Interviewer: The target is the very short patch repair endonuclease from Pseudomonadota, an enzyme of DNA mismatch repair.

Its sequence: MDVVSKEVRSRMMAGIRGSDTLPEMKVRRLLHRHGFRYRLHSRELPGRPDVVLPRYRVCIFIHGCFWHRHPGCRYTTTPSTREDFWRLKFEQNVKRDLRNRNELLQLGWRVIELWECGTRRPETDMHWLLETIPDCNQKFVAWPEFSHTTPS

The starting design, a 90-residue minibinder: MTKEEAKEYIEKLRKENATISIEEFLELVKIGGNPLFIEFVEDYVEEDGVTSVELKPVEDYDDIVVLVFLDKDGKVKDETKLGIYSIFYV

Modelled complex:
């Protein structure tokens, strides 16, 4: 029995006819296809995670790389004018993300942060989720991660 | 115009390397209702005198757009690259 609300399932079915470009829809379809039950977050969880899997106590955030400042990412550009103004705006987003993550962890949730750029790759690149969600070894995962050491 | 239609139009403009007035661009993005992006664009108008924007593709990425912000003389004031998703969603 699906635990996904009728409203969420209806939107998923409607999206099949249109463009399948929304990152959260790609993630939700992958999970649903592989038998995972999930819910839209409740308003009571810090940060209102995009996907909640209560059985595993997993919360998934899907972050736009530009606004949430994905380190090392080509999508995470910085405006060249009024640098201090935009730096403060972006820092506020990053601090809020960290606060939400830490609060969820303290509440006993596992947190997965998926960056927009990763969800644009072939679906098979996200198949690690299928093993990670049932496995309780990691409390926090962010993907993809870029090396801070530039290959030469 | 719906949000999906605005998104499709931005994708078309990107593919065509189109330049449009900043007023037309703001109309499109306001349909999406992302206040962070709206503020971002308005800052270029207010602080750098931007009057138009050129949209360009990025090789091998059909979901990234390059925004080239131009003043009334056609001078580039800045260039910003981001996912099209970030134009409409936070």
């Amino acid at each position: 029995m699906d635990v996904v609300s009728k409203e969420v399932r209806s939107r998923m079915m409607a999206g099949i006819r249109g463009s399948d470009t929304l990152p959260e829809m790609k993630v939700r379809r992958l999970l649903h296809r592989h038998g995972f039950r999930y819910r839209l977050h409740s308003r009571e969880l810090p940060g209102r995670p995009d996907v909640v899997l209560p059985r595993y106590r997993v919360c998934i955030f899907i972050h736009g790389c530009f606004w949430h400042r994905h380190p090392g990412c080509r999508y995470t550009t910085t405006p060249s004018t009024r640098e201090d103004f935009w730096r403060l705006k972006f820092e506020q987003n990053v601090k809020r993300d960290l606060r939400n993550r830490n609060e969820l962890l303290q509440l006993g949730w596992r947190v997965i942060e998926l960056w927009e750029c990763g969800t644009r790759r072939p679906e098979t690149d996200m198949h690690w989720l299928l093993e990670t969600i049932p496995d309780c070894n990691q409390k926090f995962v962010a993907w993809p991660e870029f090396s801070h050491t530039t290959p030469s | 115009m719906t949000k999906e239609e605005a998104k499709e139009y931005i994708e078309k403009l990107r593919k065509e390397n189109a330049t449009i007035s900043i007023e037309e661009f703001l109309e499109l993005v306001k349909i999406g209702g992302n206040p962070l992006f709206i503020e971002f664009v308005e800052d270029y108008v207010e602080e750098d005198g931007v009057t138009s924007v050129e949209l360009k593709p990025v090789e091998d990425y059909d979901d990234i757009v390059v925004l080239v912000f131009l003043d009334k003389d056609g001078k580039v004031k800045d260039e910003t690259k981001l996912g099209i998703y970030s134009i409409f969603y936070v």

How does this design sit on the target?

Designer: It has no reliable placement, so we can't yet say which residues meet. All the complexes we discuss are computed models, and the outcomes are predictions drawn from them, not measurements. Each variant is built on and compared with the best design so far, which I call the reference.

Interviewer: What happens with E47->V, in the binder's third helix?

Designer: It comes out behind in the prediction. The mutation replaces a charged glutamate with a small, branched hydrophobic residue that generally suits helices less well. Neither design docks convincingly, so contacts can't explain the result, and the starting design stays the reference.

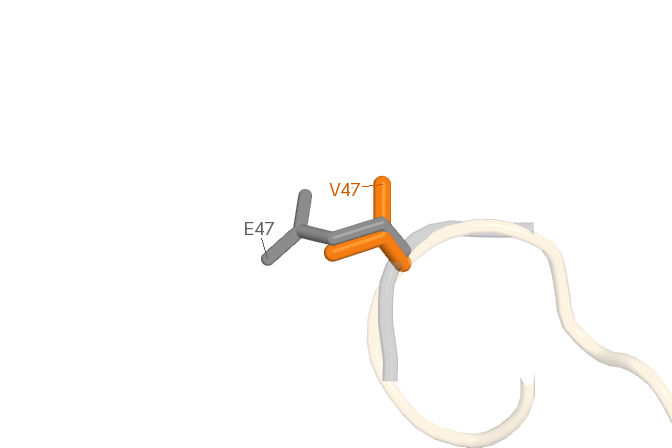
E47->V, with the old side chain gray and the new one orange; target residues, blue in the close-ups, are too distant to appear here. Each close-up shows one of several predicted models, with close polar atoms joined by dashes; the text goes by what most predictions agree on, which may be fewer bonds.

Interviewer: And E39->Y + Y85->L, in the third and fourth helices?

Designer: Predicted binding is weaker. One mutation trades an acid for an aromatic ring, and the other trades a ring for a smaller aliphatic group. The placement remains uncertain, and their effects can't be separated.

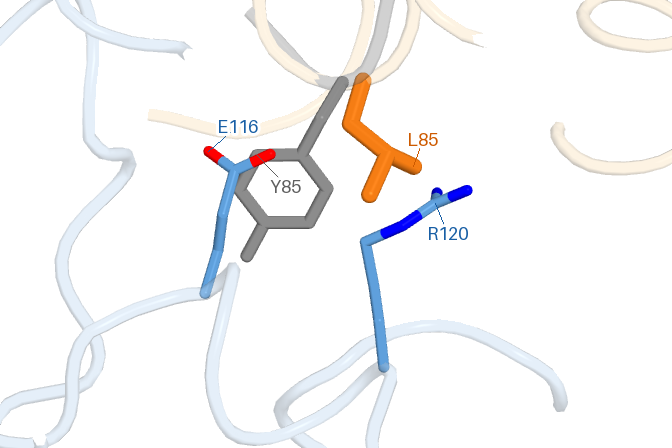
Y85->L, with target residues E116 and R120.

Interviewer: How about S86->W, in the fourth helix?

Designer: That variant is a poorer predicted binder. Tryptophan needs far more room than serine and lacks its hydroxyl, but without a trustworthy pose I can't say whether either difference matters.

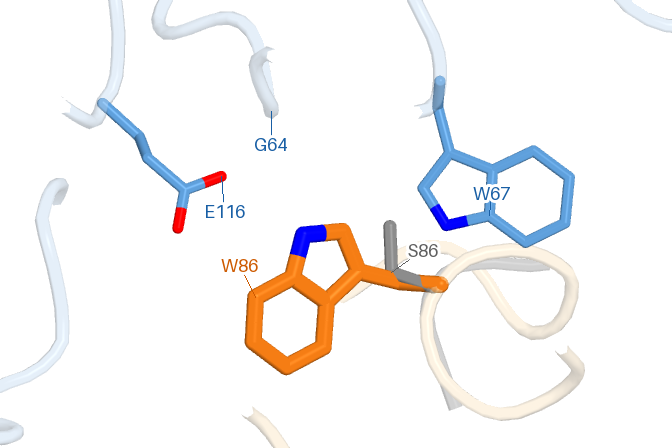
S86->W, with the target's G64, W67 and E116.

Interviewer: What does E47->L do?

Designer: It is predicted to diminish binding, and the binder still has no dependable position. Leucine is comfortable in helices, so helix preference can't explain both this result and the valine one. Both remove a carboxylate and add a hydrophobic group, which may be the shared problem.

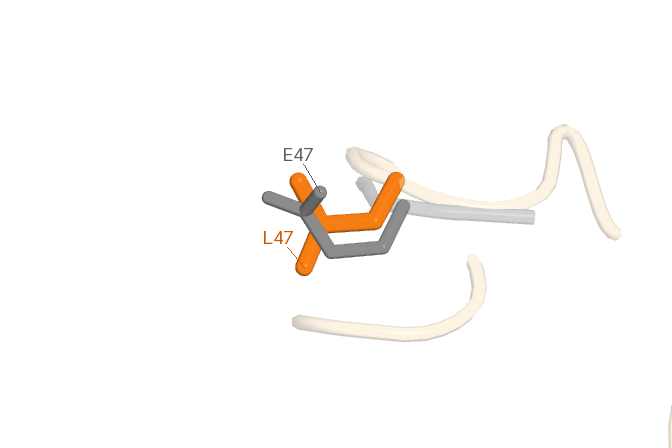
E47->L, with no target residue near enough to be drawn.

Interviewer: What about F37->M, also in the third helix?

Designer: It comes out ahead in the prediction and becomes the reference. The binder now takes a credible pose, with its M37 resting against the target's W67. Methionine is hydrophobic like phenylalanine but slimmer and more flexible, so it may adapt more easily to the tryptophan ring. The gain belongs to this single mutation, though there is no reliable earlier pose to compare.

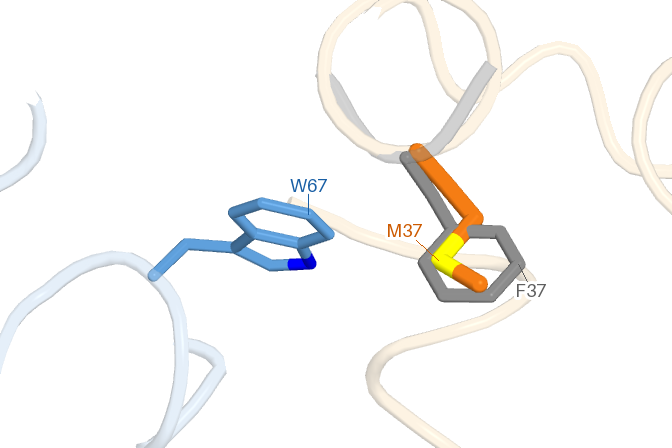
F37->M, beside target W67.

Interviewer: How does E79->K fare, in the fourth strand?

Designer: It is about level by the score, and isn't kept. The binder's E79 makes backbone hydrogen bonds with target S80, whereas the lysine only grazes target P79 and S80. Those bonds disappear and the charge reverses at little apparent cost, which suggests the design doesn't depend on them.

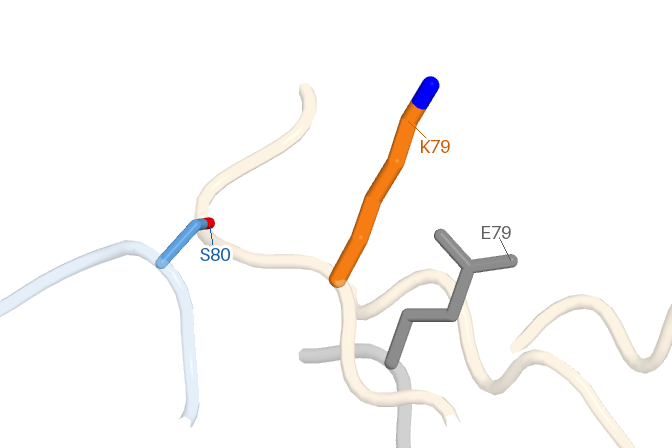
E79->K, with target S80.

Interviewer: What comes of D43->F + T80->V + L82->M?

Designer: Predicted binding is far stronger, and all three mutations enter the reference. In the third helix, the binder's D43 forms a salt bridge with target R82 and touches W86. Phenylalanine gives up the bridge but lies against the target's R82, F85 and W86. Two aromatic side chains and an arginine make plausible partners for a ring.

In the fourth strand, valine replaces threonine's hydroxyl with a methyl group, keeping contact with target F66 and adding P79, both nonpolar. The binder's M82 meets target F66, as the leucine does. The pose also shifts, so I can't credit any one mutation.

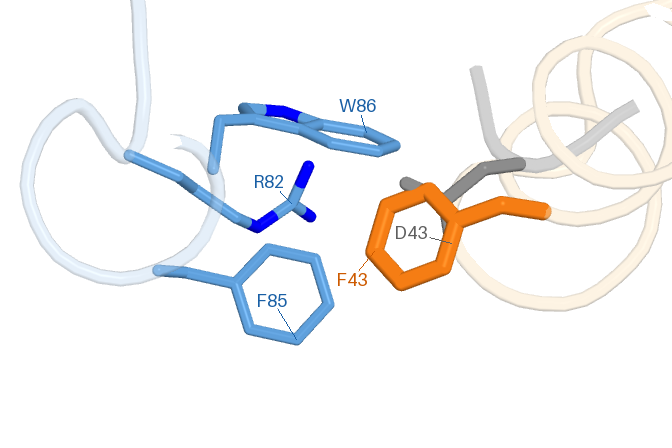
D43->F, with the target's R82, F85 and W86.

Interviewer: And Y44->L + Y85->W?

Designer: The pair is inferior by the score. The binder's Y44 packs against target W86 and hydrogen-bonds to it, while leucine meets target R82 instead. Tryptophan at binder position 85 keeps the tyrosine's contacts with target P23, E116 and R120, and adds T21 and L22.

Elsewhere, the binder's F40 leaves target F66, W67 and P79 for F85. My inference is that disturbing this aromatic packing outweighs the gains, which include a salt bridge from binder D78 to target R82.

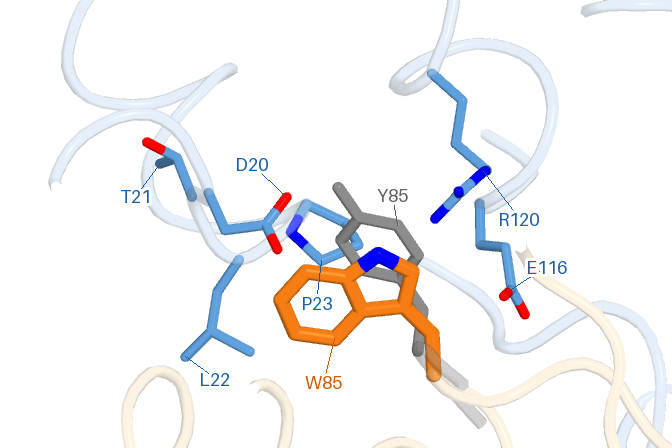
Y85->W, with target D20, T21, L22, P23, E116 and R120.

Interviewer: What about E8->I + E39->K, in the first and third helices?

Designer: Together they are predicted to diminish binding. Isoleucine keeps the binder's contact with target I16 and adds M13, a reasonable hydrophobic match. However, binder E39 forms a salt bridge with target K89, and the lysine replacing it finds no lasting partner. Losing that attraction is a plausible cause, though this variant doesn't isolate it.

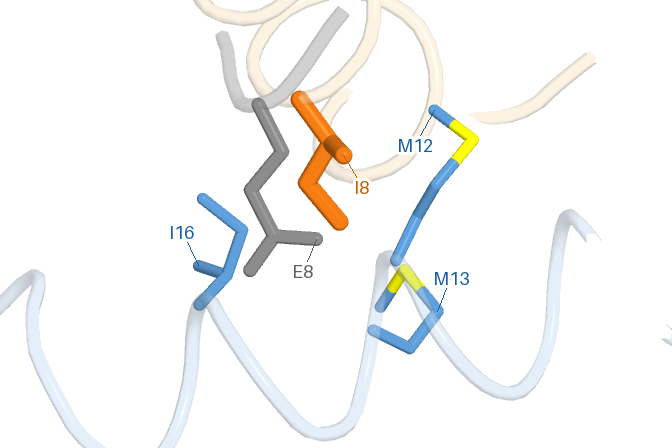
E8->I, with the target's M12, M13 and I16.

Interviewer: How does L28->F + N34->L + K81->L compare?

Designer: It comes out far behind in the prediction. The binder's L28, in the second helix, and N34, in a loop, only brush target M12 and W67 respectively, and their replacements lose even that. In the fourth strand, leucine preserves the packing and backbone hydrogen bond that K81 makes with target T77. Binder Y44 also comes away from target W86. These modest changes don't explain so large a drop.

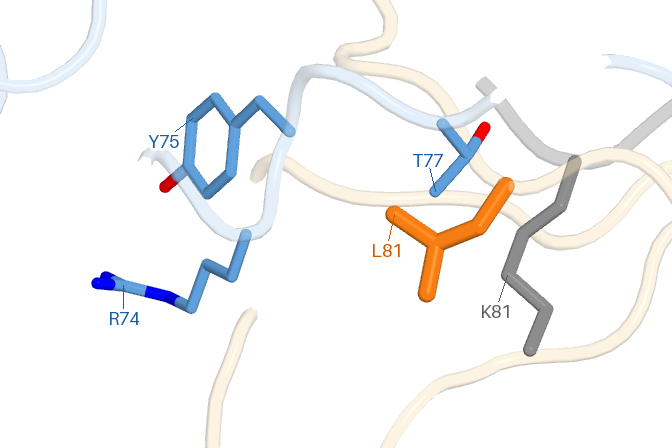
K81->L, with target R74, Y75 and T77.

Interviewer: What happens with Y9->K + E79->K + K81->N?

Designer: Predicted binding is essentially unchanged, so the reference stands. Binder position 9, in the first helix, loses target M12, and position 79 loses its bonds to target S80. Asparagine at 81 retains the contacts with target T77, consistent with a backbone bond that different side chains can support.

The pose shifts too. Binder F43 and E47 reach target T81, and binder D78 reaches P79, while the binder's Y44, D48 and V80 part from target W86, R82 and F66 respectively. The gains and losses may roughly cancel.

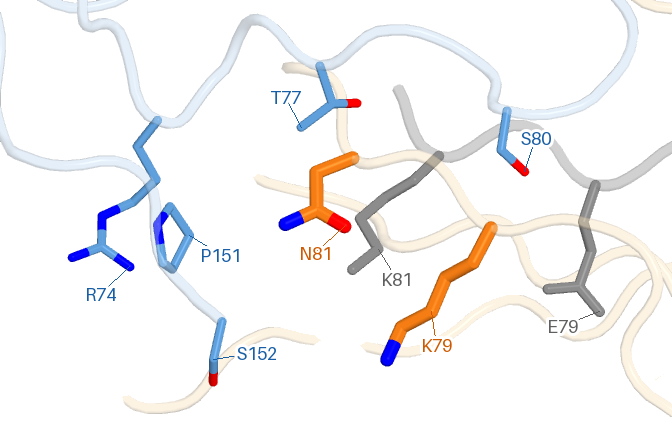
K81->N + E79->K, with target residues including R74, T77 and S80.

Interviewer: And Y9->K + K12->E + F43->D?

Designer: This is a poorer predicted binder. The first-helix mutations lose packing on target M12 and a faint contact with G15. Aspartate at binder position 43 restores the salt bridge to target R82 and still touches W86, but no longer reaches F85. Binder Y44 loses target W86 as well. The result fits a preference for a ring over a charge pair at 43, although the other mutations could contribute.

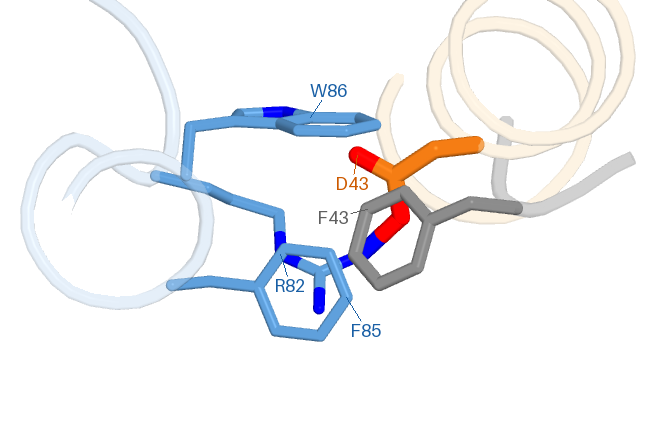
F43->D, with target R82, F85 and W86.

Interviewer: What does K7->I + E11->K do, in the first helix?

Designer: It is predicted to boost binding, and both mutations are carried forward. The binder's K7 and E11 each just skim target D20. Afterwards, I7 lightly touches target L22 and K11 has no persistent contact. Isoleucine is a sensible neighbour for leucine, but such slight contacts don't really account for the improvement.

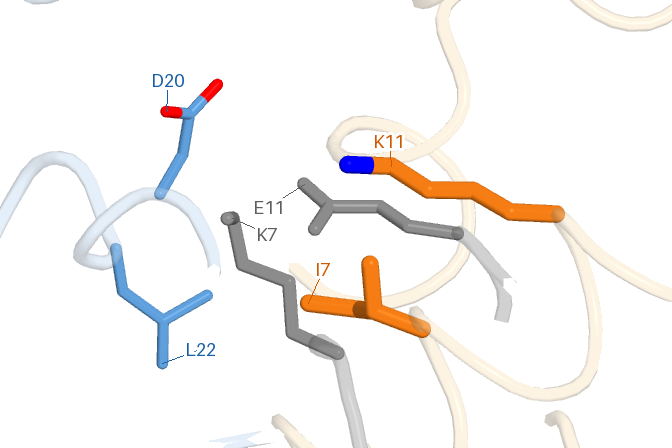
K7->I + E11->K, with the target's D20 and L22.

Interviewer: How about K15->R + F40->L?

Designer: Predicted binding is weaker than for the new reference. Binder position 15, in the first helix, makes no stable target contact with either side chain. In the third helix, F40 spans target W67, P79 and W86, whereas leucine keeps the tryptophans and loses the proline. I suspect the smaller side chain fills this site less well, since aromatic faces often pack favorably against proline, but I can't exclude an effect of the arginine.

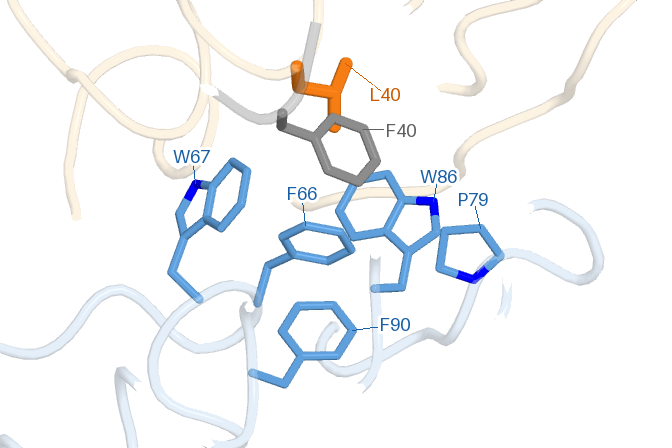
F40->L, with target F66, W67, P79, W86 and F90.

Interviewer: What is the result of E4->Q + K81->N + S86->E?

Designer: It is a far poorer predicted binder. The binder's S86 hydrogen-bonds to target E116 and, through its backbone, to W67. Glutamate keeps the backbone bond and adds packing and hydrogen bonds along target residues G64 to W67, but it puts a negative charge beside E116. That repulsion may outweigh the extra contacts. Bulk could matter too, given that tryptophan here also falls behind on the starting design.

There are other losses. Binder position 4 leaves target L22, position 81 loses its bond to target T77, and binder I64 and Y85 separate from target R74 and R120.

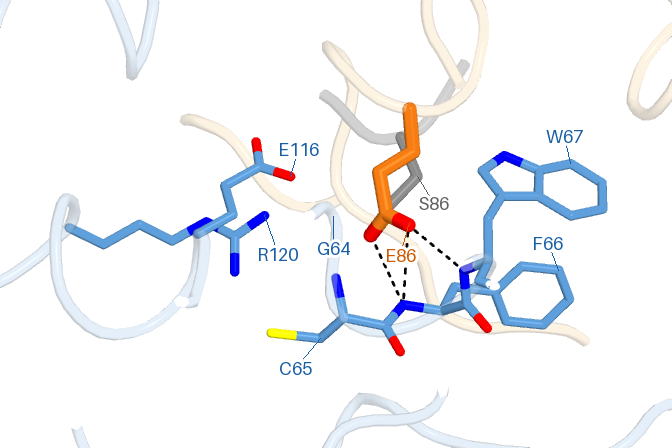
S86->E, with the target's G64, C65, F66, W67, E116 and R120.

Interviewer: And E4->Q + Y44->V + K81->N?

Designer: It comes out behind in the prediction. Here the binder's Q4 keeps target L22 and adds a hydrogen bond to the backbone of D20, while N81 holds on to target T77. The short valine, however, loses the tyrosine's contact with target W86. Binder F43 also loses W86, and binder F40 exchanges target W67 and P79 for F85. A new salt bridge from binder D63 to target R74 apparently doesn't compensate. Both variants that shrink Y44 rearrange the contacts of F40, so the tyrosine may help seat the third helix.

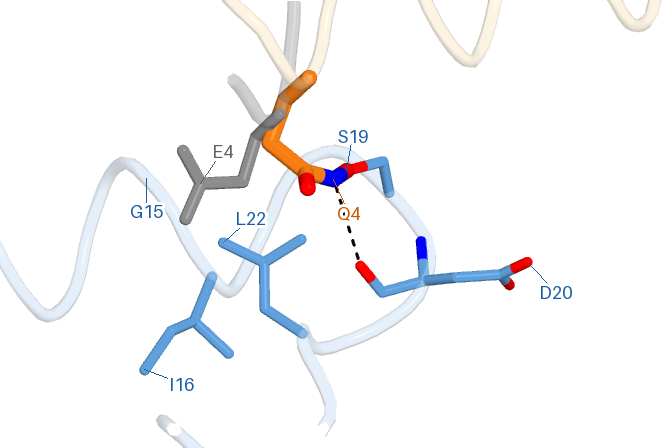
E4->Q, with target G15, I16, S19, D20 and L22.

Interviewer: Which design is best overall?

Designer: The one carrying K7->I + E11->K + F37->M + D43->F + T80->V + L82->M. It is a far better predicted binder than the start, and its interface is modeled with confidence.

Its sequence: MTKEEAIEYIKKLRKENATISIEEFLELVKIGGNPLMIEFVEFYVEEDGVTSVELKPVEDYDDIVVLVFLDKDGKVKDEVKMGIYSIFYV

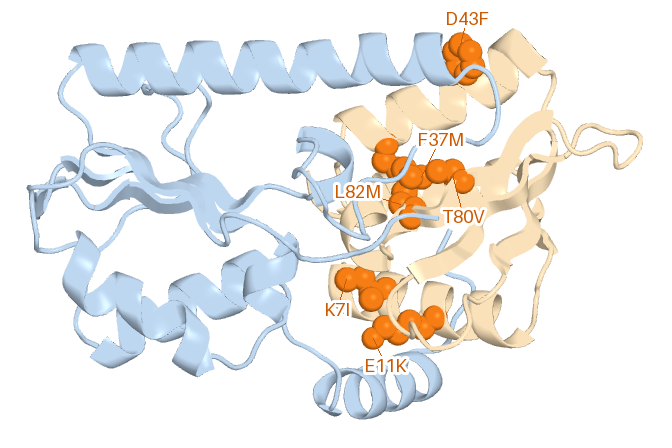
The whole final complex, with the target pale blue, the binder pale orange and the side chains that differ from the start as orange spheres.

Interviewer: So what does this target want from a binder?

Designer: The predictions favor hydrophobic coverage of the target's F66, W67, P79, F85 and W86. The binder's third helix supplies a flexible methionine at 37 and aromatic rings at 40, 43 and 44, while its fourth strand adds nonpolar V80 and M82. Only the methionine at 37 has a benefit shown in isolation.

Around that patch, the favored design pairs binder E39, D48 and D63 with target K89, R82 and R120, and keeps a small, neutral hydrogen-bonding residue at 86, beside target E116. Its first helix rests on target M13, I16 and L22. Binder positions 79 and 81 bond through their backbones and appear more tolerant of substitution.

The predictions argue against shrinking the third helix's rings at 40, 43 and 44, reversing the charge at 39, or putting an acid or a bulky ring at 86, though most of that evidence comes from combined mutations. Extra contacts at the edges don't seem to repay disturbed aromatic packing or a mismatched charge.